# Side-chain substitutions in a minibinder for rubrerythrin

Target, rubrerythrin: MSVQPNSTFNANEVFEMAINIEKQGEQFYLKAADLFEEPAVQKLLRGLAHMEVDHQRTFRAMRDDLLKDESYAQGFDPDGLTASYLHAMTSGVVFDTETEPASRLSSEEGLKDVLKMGIEAEKNSIVFYTGIKGIVPDSLGKDKVDRIIEEEMKHVVLLSDAIASIAGD

Starting minibinder: SKREKEIELEKILDDFMDKIEEFGEENGLSKEEISAYRIGYYLDFMLELSEAGDSITVDEMEEKLEEWYEDFKEEILSR

Every structure here, and every gain, loss or lack of change in binding, is a computed estimate rather than a measurement.

## Around target A40 and K43

Binder Y37 rests on target P39, A40 and K43, and binder D44 forms a salt bridge with K43. Is my colleague right that Y37→M + D44→S is predicted to bind more poorly than the starting design?

Yes, predicted binding is far weaker, and no reliable complex emerges. Losing the ring, the charge pair or both could be responsible.

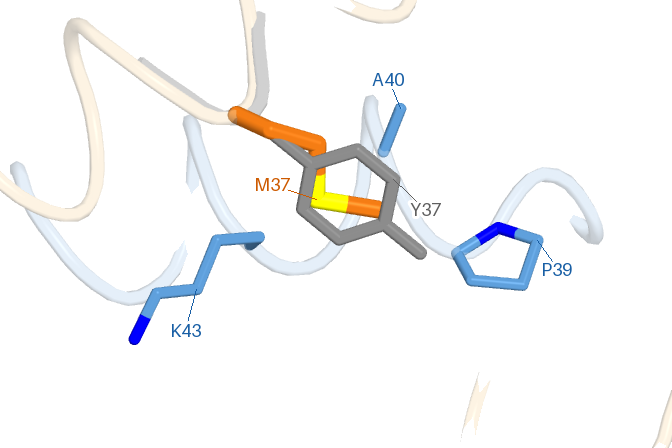
Y37→M laid onto the earlier pose, with the old side chain gray, the new one orange and target P39, A40 and K43 blue. Dashes in these pictures mark polar contacts in a single prediction; the text follows the consensus of the predictions, so the two can differ.

Binder Y41, like Y37, lies against target K43. What does Y37→F + Y41→R do to binding?

It greatly weakens predicted binding, leaving the binder's placement uncertain. Arginine may repel the target's lysine, though the lost hydroxyl at 37 could also matter.

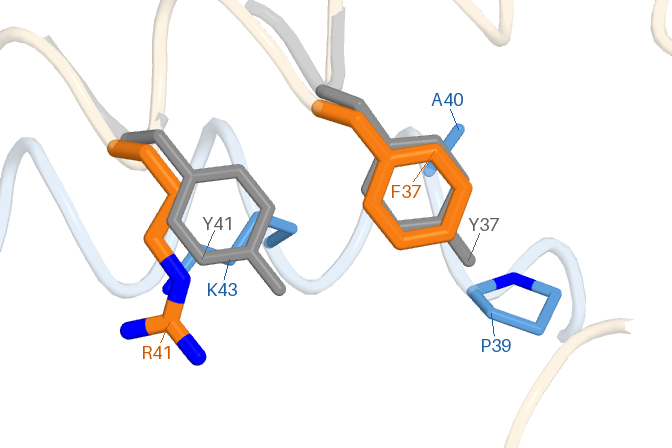
Y37→F + Y41→R laid onto the earlier pose, beside target P39, A40 and K43.

Binder G40 only grazes target K43 and L44. Does binding survive G40→W intact?

No, it is predicted to weaken sharply, with no convincing docked arrangement. Glycine probably allows a close approach between helices that leaves no room for tryptophan.

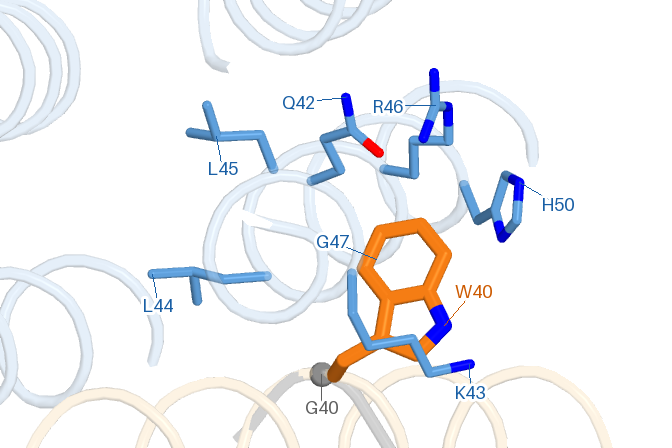
G40→W laid onto the earlier pose, near target K43, L44 and G47.

Binder A36 touches target A40 and L44. In what direction, if any, would A36→L move binding?

Upward, in the prediction, and this design becomes the current lead. L36 contacts target A40, V41 and A162, so its longer nonpolar side chain seems to bridge neighboring target helices.

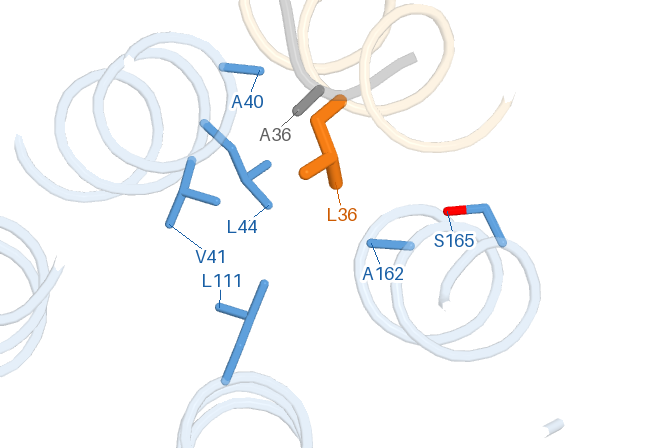
A36→L among target A40, V41, L44 and A162.

The ring of binder Y41 leans on target K43. With Y41→F, is binding tightened or loosened?

Seemingly neither: predicted binding is about the same, and the current lead keeps tyrosine. F41 still meets K43, suggesting that the hydroxyl is dispensable.

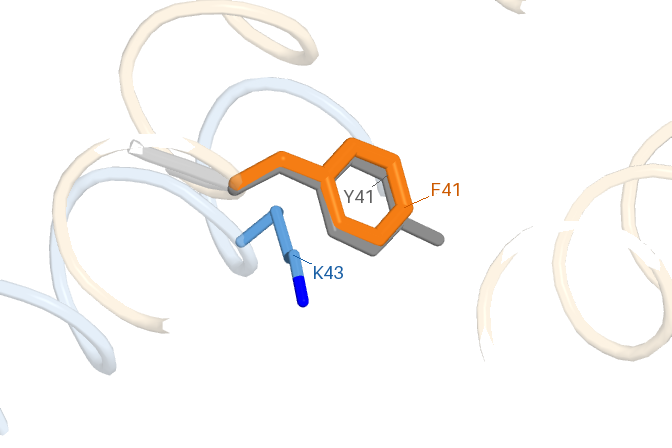
Y41→F beside target K43.

Binder L43 nestles against target G47, L48 and L158, while binder Y41 touches target K43. What would you expect from Y41→Q + L43→S?

Expect much weaker binding, with no dependable pose. Small, polar serine probably leaves a hydrophobic patch uncovered, but its effect cannot be separated from the loss of the ring.

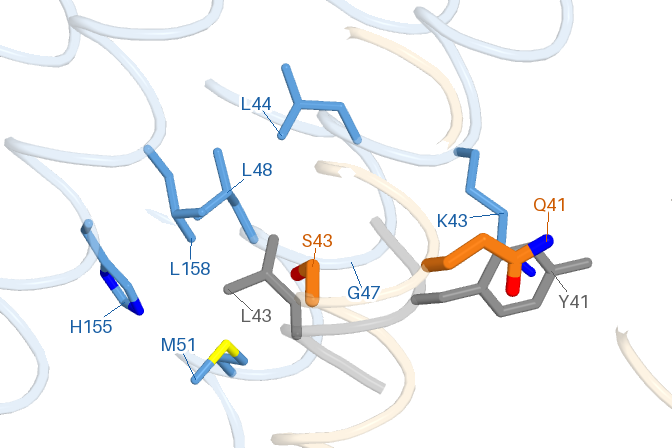
Y41→Q + L43→S with target K43, G47, L48 and L158.

Binder Y37 covers target P39, A40 and K43. Is it true, as my colleague thinks, that Y37→E is predicted to bind more poorly than the current lead?

Yes, and by a wide computed margin, with no settled complex. Although glutamate might pair with lysine, this spot appears to need a broad ring against its nonpolar surface.

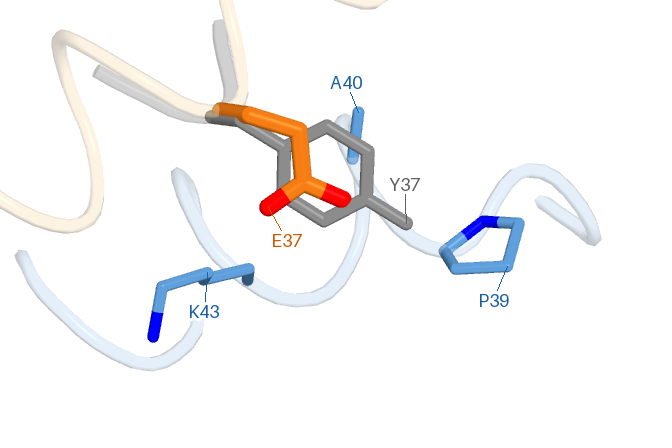
Y37→E facing target P39, A40 and K43.

What does Y41→A, which removes the binder's ring beside target K43, do to binding?

It weakens predicted binding. Binder A41 makes no lasting contact, binder D44 loses its salt bridge, and binder L36 and L43 lose target V41 and G47, respectively. New contacts, including binder W68 on target K43, do not compensate. Since phenylalanine is tolerated, the ring may help hold that lysine in place.

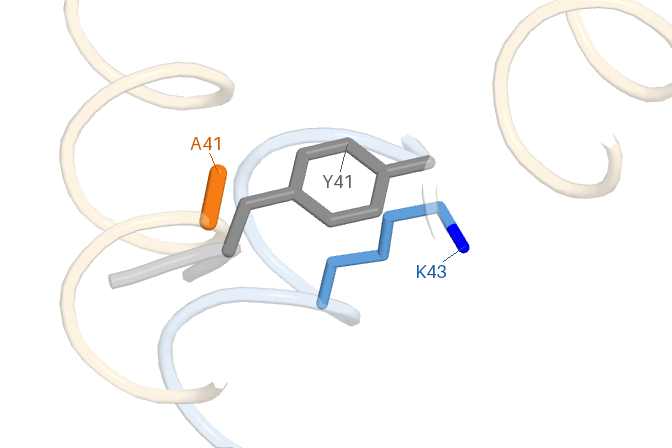
Y41→A beside target K43.

## Between target V41 and S165

Binder S35 just brushes target S165. Does binding survive S35→L intact?

Yes, and it is predicted to improve, so L35 joins L36 in the current lead. L35 lies against target D161, while binder I39 loses target A162 and binder L43 loses target L158. These contacts do not clearly explain the gain; leucine's greater helix preference may contribute.

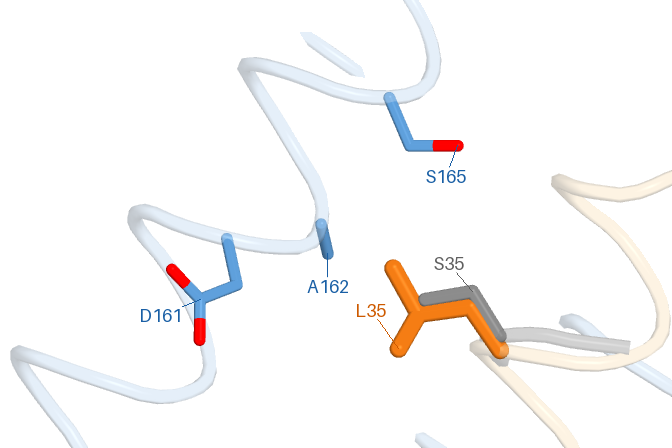
S35→L near target D161, A162 and S165.

Binder L36 meets target A40, V41 and A162, and binder L43 now meets target G47, L48 and M51. Which way, if any, would L36→D + L43→S move binding?

Steeply downward, according to the prediction, and no trustworthy pose remains. Both positions turn polar against nonpolar surface, so either could be responsible.

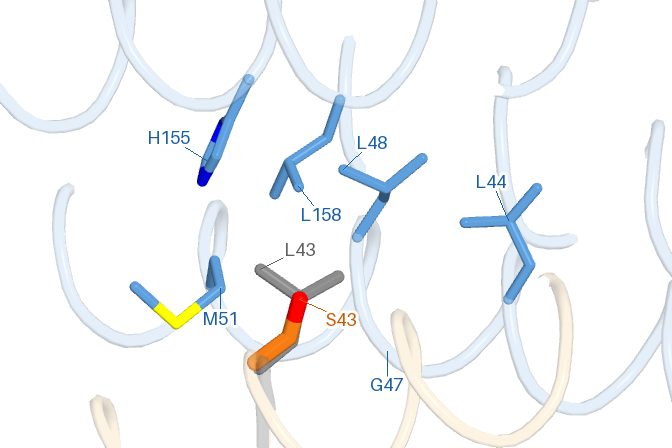
L43→S laid onto the earlier pose, near target G47, L48 and M51.

With L36→D alone, replacing the binder leucine on target A40, V41 and A162, is binding tightened or loosened?

Greatly loosened, by the look of the prediction, which cannot place the binder reliably. Aspartate does this without any change at 43, probably because burying a charge among nonpolar side chains is costly.

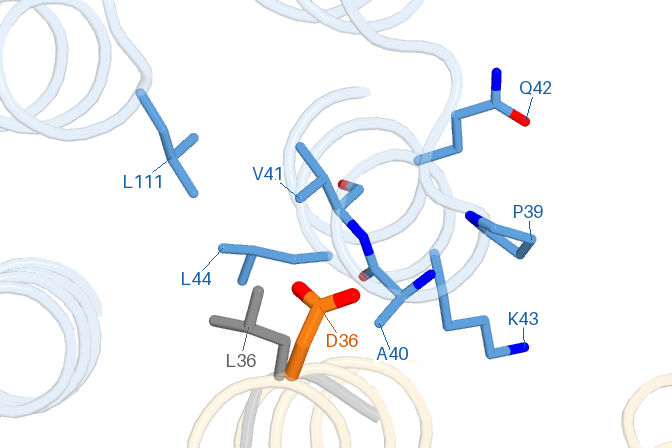
L36→D laid onto the earlier pose, near target A40, V41 and L44.

Binder L36 spans target A40, V41 and A162, and binder Y41 flanks target K43. What would you expect from L36→V + Y41→Q?

Expect far weaker binding and an ill-defined complex. Valine is shorter than leucine and less suited to helices, while glutamine lacks the ring; their shares of the loss are unknown.

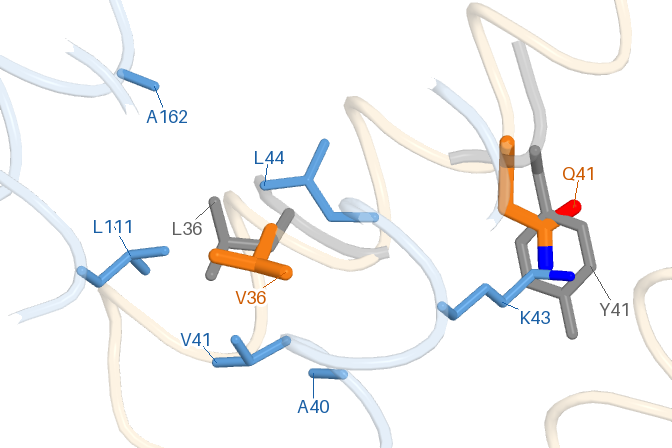
L36→V + Y41→Q with target A40, V41, K43 and A162.

## Along the target helices bearing M51 and D161

Binder M46 has no stable target contact, and binder E51 forms a salt bridge with target R57 close to negatively charged target D54. Is my colleague right to predict that M46→E + E51→L binds more poorly than the current lead?

No, it is predicted to bind more strongly, and both substitutions are carried forward. E46 touches target M51, L51 lies along R57, and binder E32 comes near the like charge of target E108. Relieving repulsion from D54 may outweigh the lost salt bridge, but neither substitution can be credited alone.

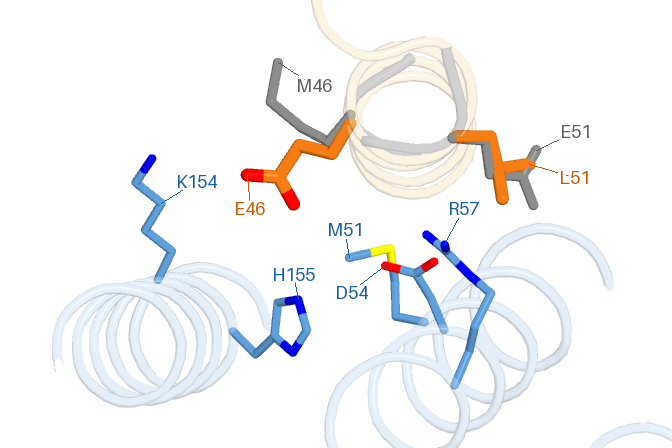
M46→E + E51→L with target M51, D54 and R57.

In the current lead, binder L35 only skims target D161, A162 and S165. What does L35→W do to binding?

It weakens predicted binding severely. W35 settles against S165, which does not explain the loss; the rigid ring system may be too bulky for this edge.

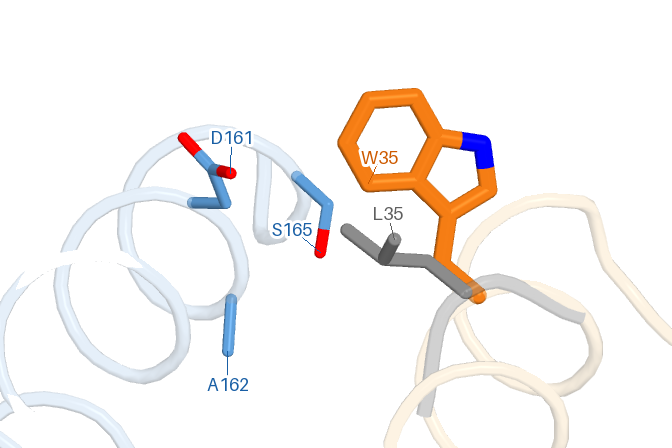
L35→W near target D161, A162 and S165.

Binder L43 sits on target G47, L48 and M51. Does binding survive L43→Y intact?

No, computed binding falls a long way. Yet Y43 keeps those partners and adds target H155 and L158, and binder D44 gains a hydrogen bond to target H50. Extra contacts need not mean a better fit: tyrosine may crowd the site or bury its hydroxyl unfavorably.

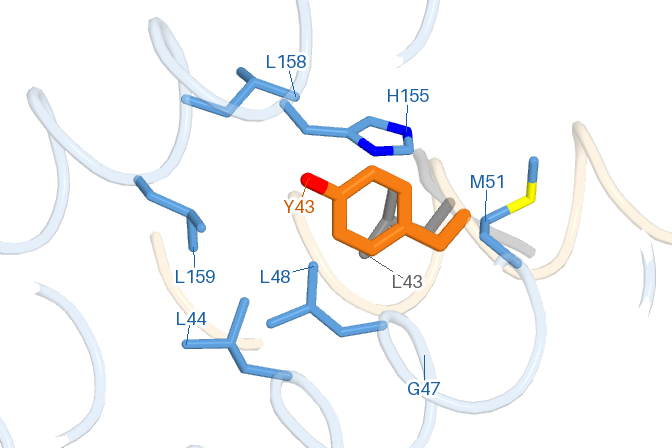
L43→Y among target G47, L48, M51, H155 and L158.

Binder S50 forms a hydrogen bond with target D54. In what direction, if any, would S50→M move binding?

Far downward, as modelled. M50 reaches target M51 and E151 but gives up the hydrogen bond, suggesting that a small donor suits this acidic spot better than a long nonpolar chain.

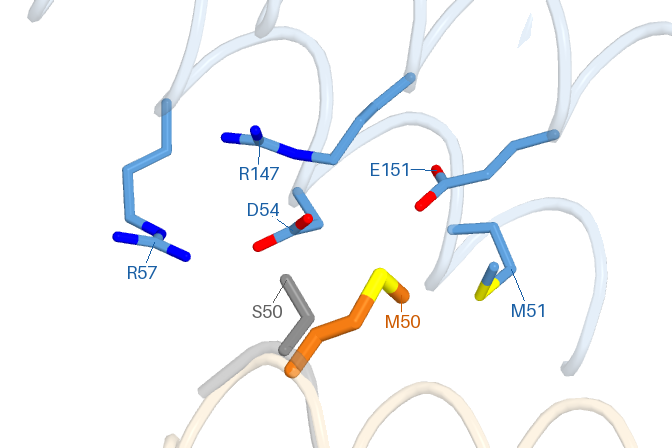
S50→M with target M51, D54 and E151.

Binder Y41 contacts target K43, and binder L47 contacts target M51 and D54. With Y41→R + L47→F, is binding tightened or loosened?

Loosened a great deal, the prediction suggests. R41 puts a positive charge against K43, while F47 keeps D54 and trades M51 for target H50. Repulsion is a plausible cause, although arginine is never tested alone.

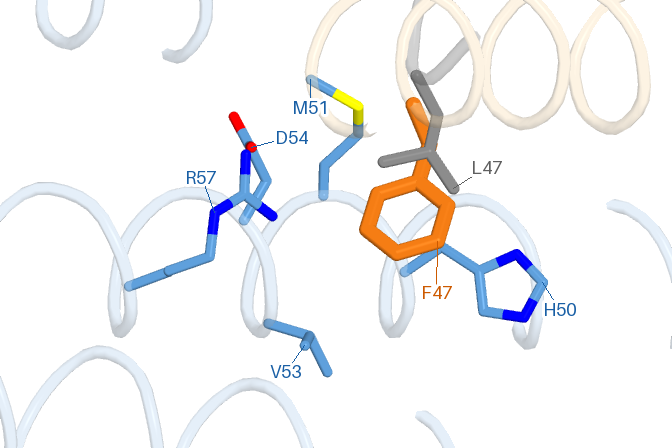
L47→F beside target H50, M51 and D54.

Binder E46 touches target M51, and binder L51 touches target R57. What would you expect from E46→K + L51→F?

Expect weaker binding. K46 finds no consistent partner, F51 stays on R57, and binder E32 moves away from target E108 and I166. Lysine may be unwelcome near target K154, but the larger ring at 51 could also contribute.

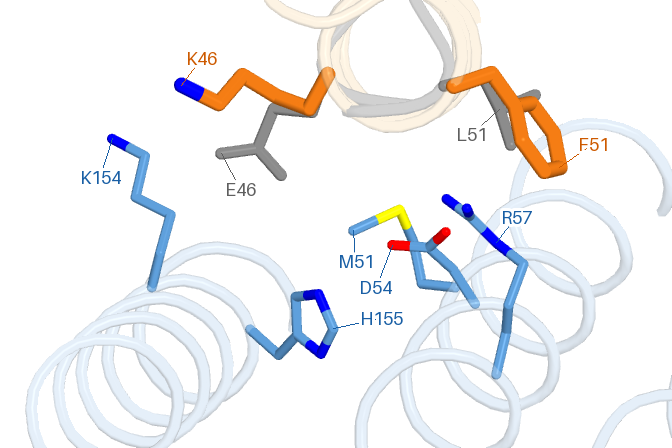
E46→K + L51→F with target M51, R57 and K154.

## The whole interface

The best design in the series carries S35→L + A36→L + M46→E + E51→L. It has a confidently modelled interface and is predicted to bind far better than the starting design.

Its sequence: SKREKEIELEKILDDFMDKIEEFGEENGLSKEEILLYRIGYYLDFELELSLAGDSITVDEMEEKLEEWYEDFKEEILSR

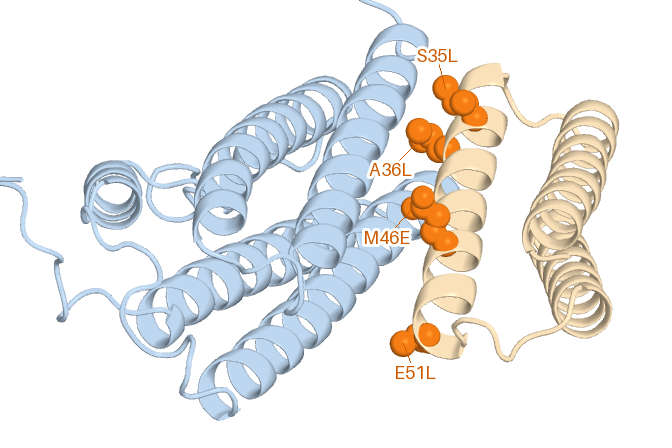
The final complex, with the target pale blue, the binder pale orange and side chains that differ from the start as orange spheres.

The predictions favor a binder helix with a closely fitted, largely nonpolar center. They prefer leucine at 36 against target A40 and V41, tyrosine at 37 over target P39, A40 and K43, minimal bulk at 40, and leucine at 43 on target G47, L48 and M51. Beside target K43, they favor tyrosine or phenylalanine at binder position 41. The best design also keeps the salt bridge from binder D44, though its separate value is untested.

Toward the edges, the predictions favor leucine at binder position 35, serine at 50 to hydrogen-bond with target D54, and binder E46 and L51 as a pair. They argue against acidic residues at 36 or 37, alanine at 41, tryptophan at 35 or 40, tyrosine at 43 and methionine at 50. Arginine or glutamine at 41 and serine at 43 also look unfavorable, but that evidence comes only from combined substitutions.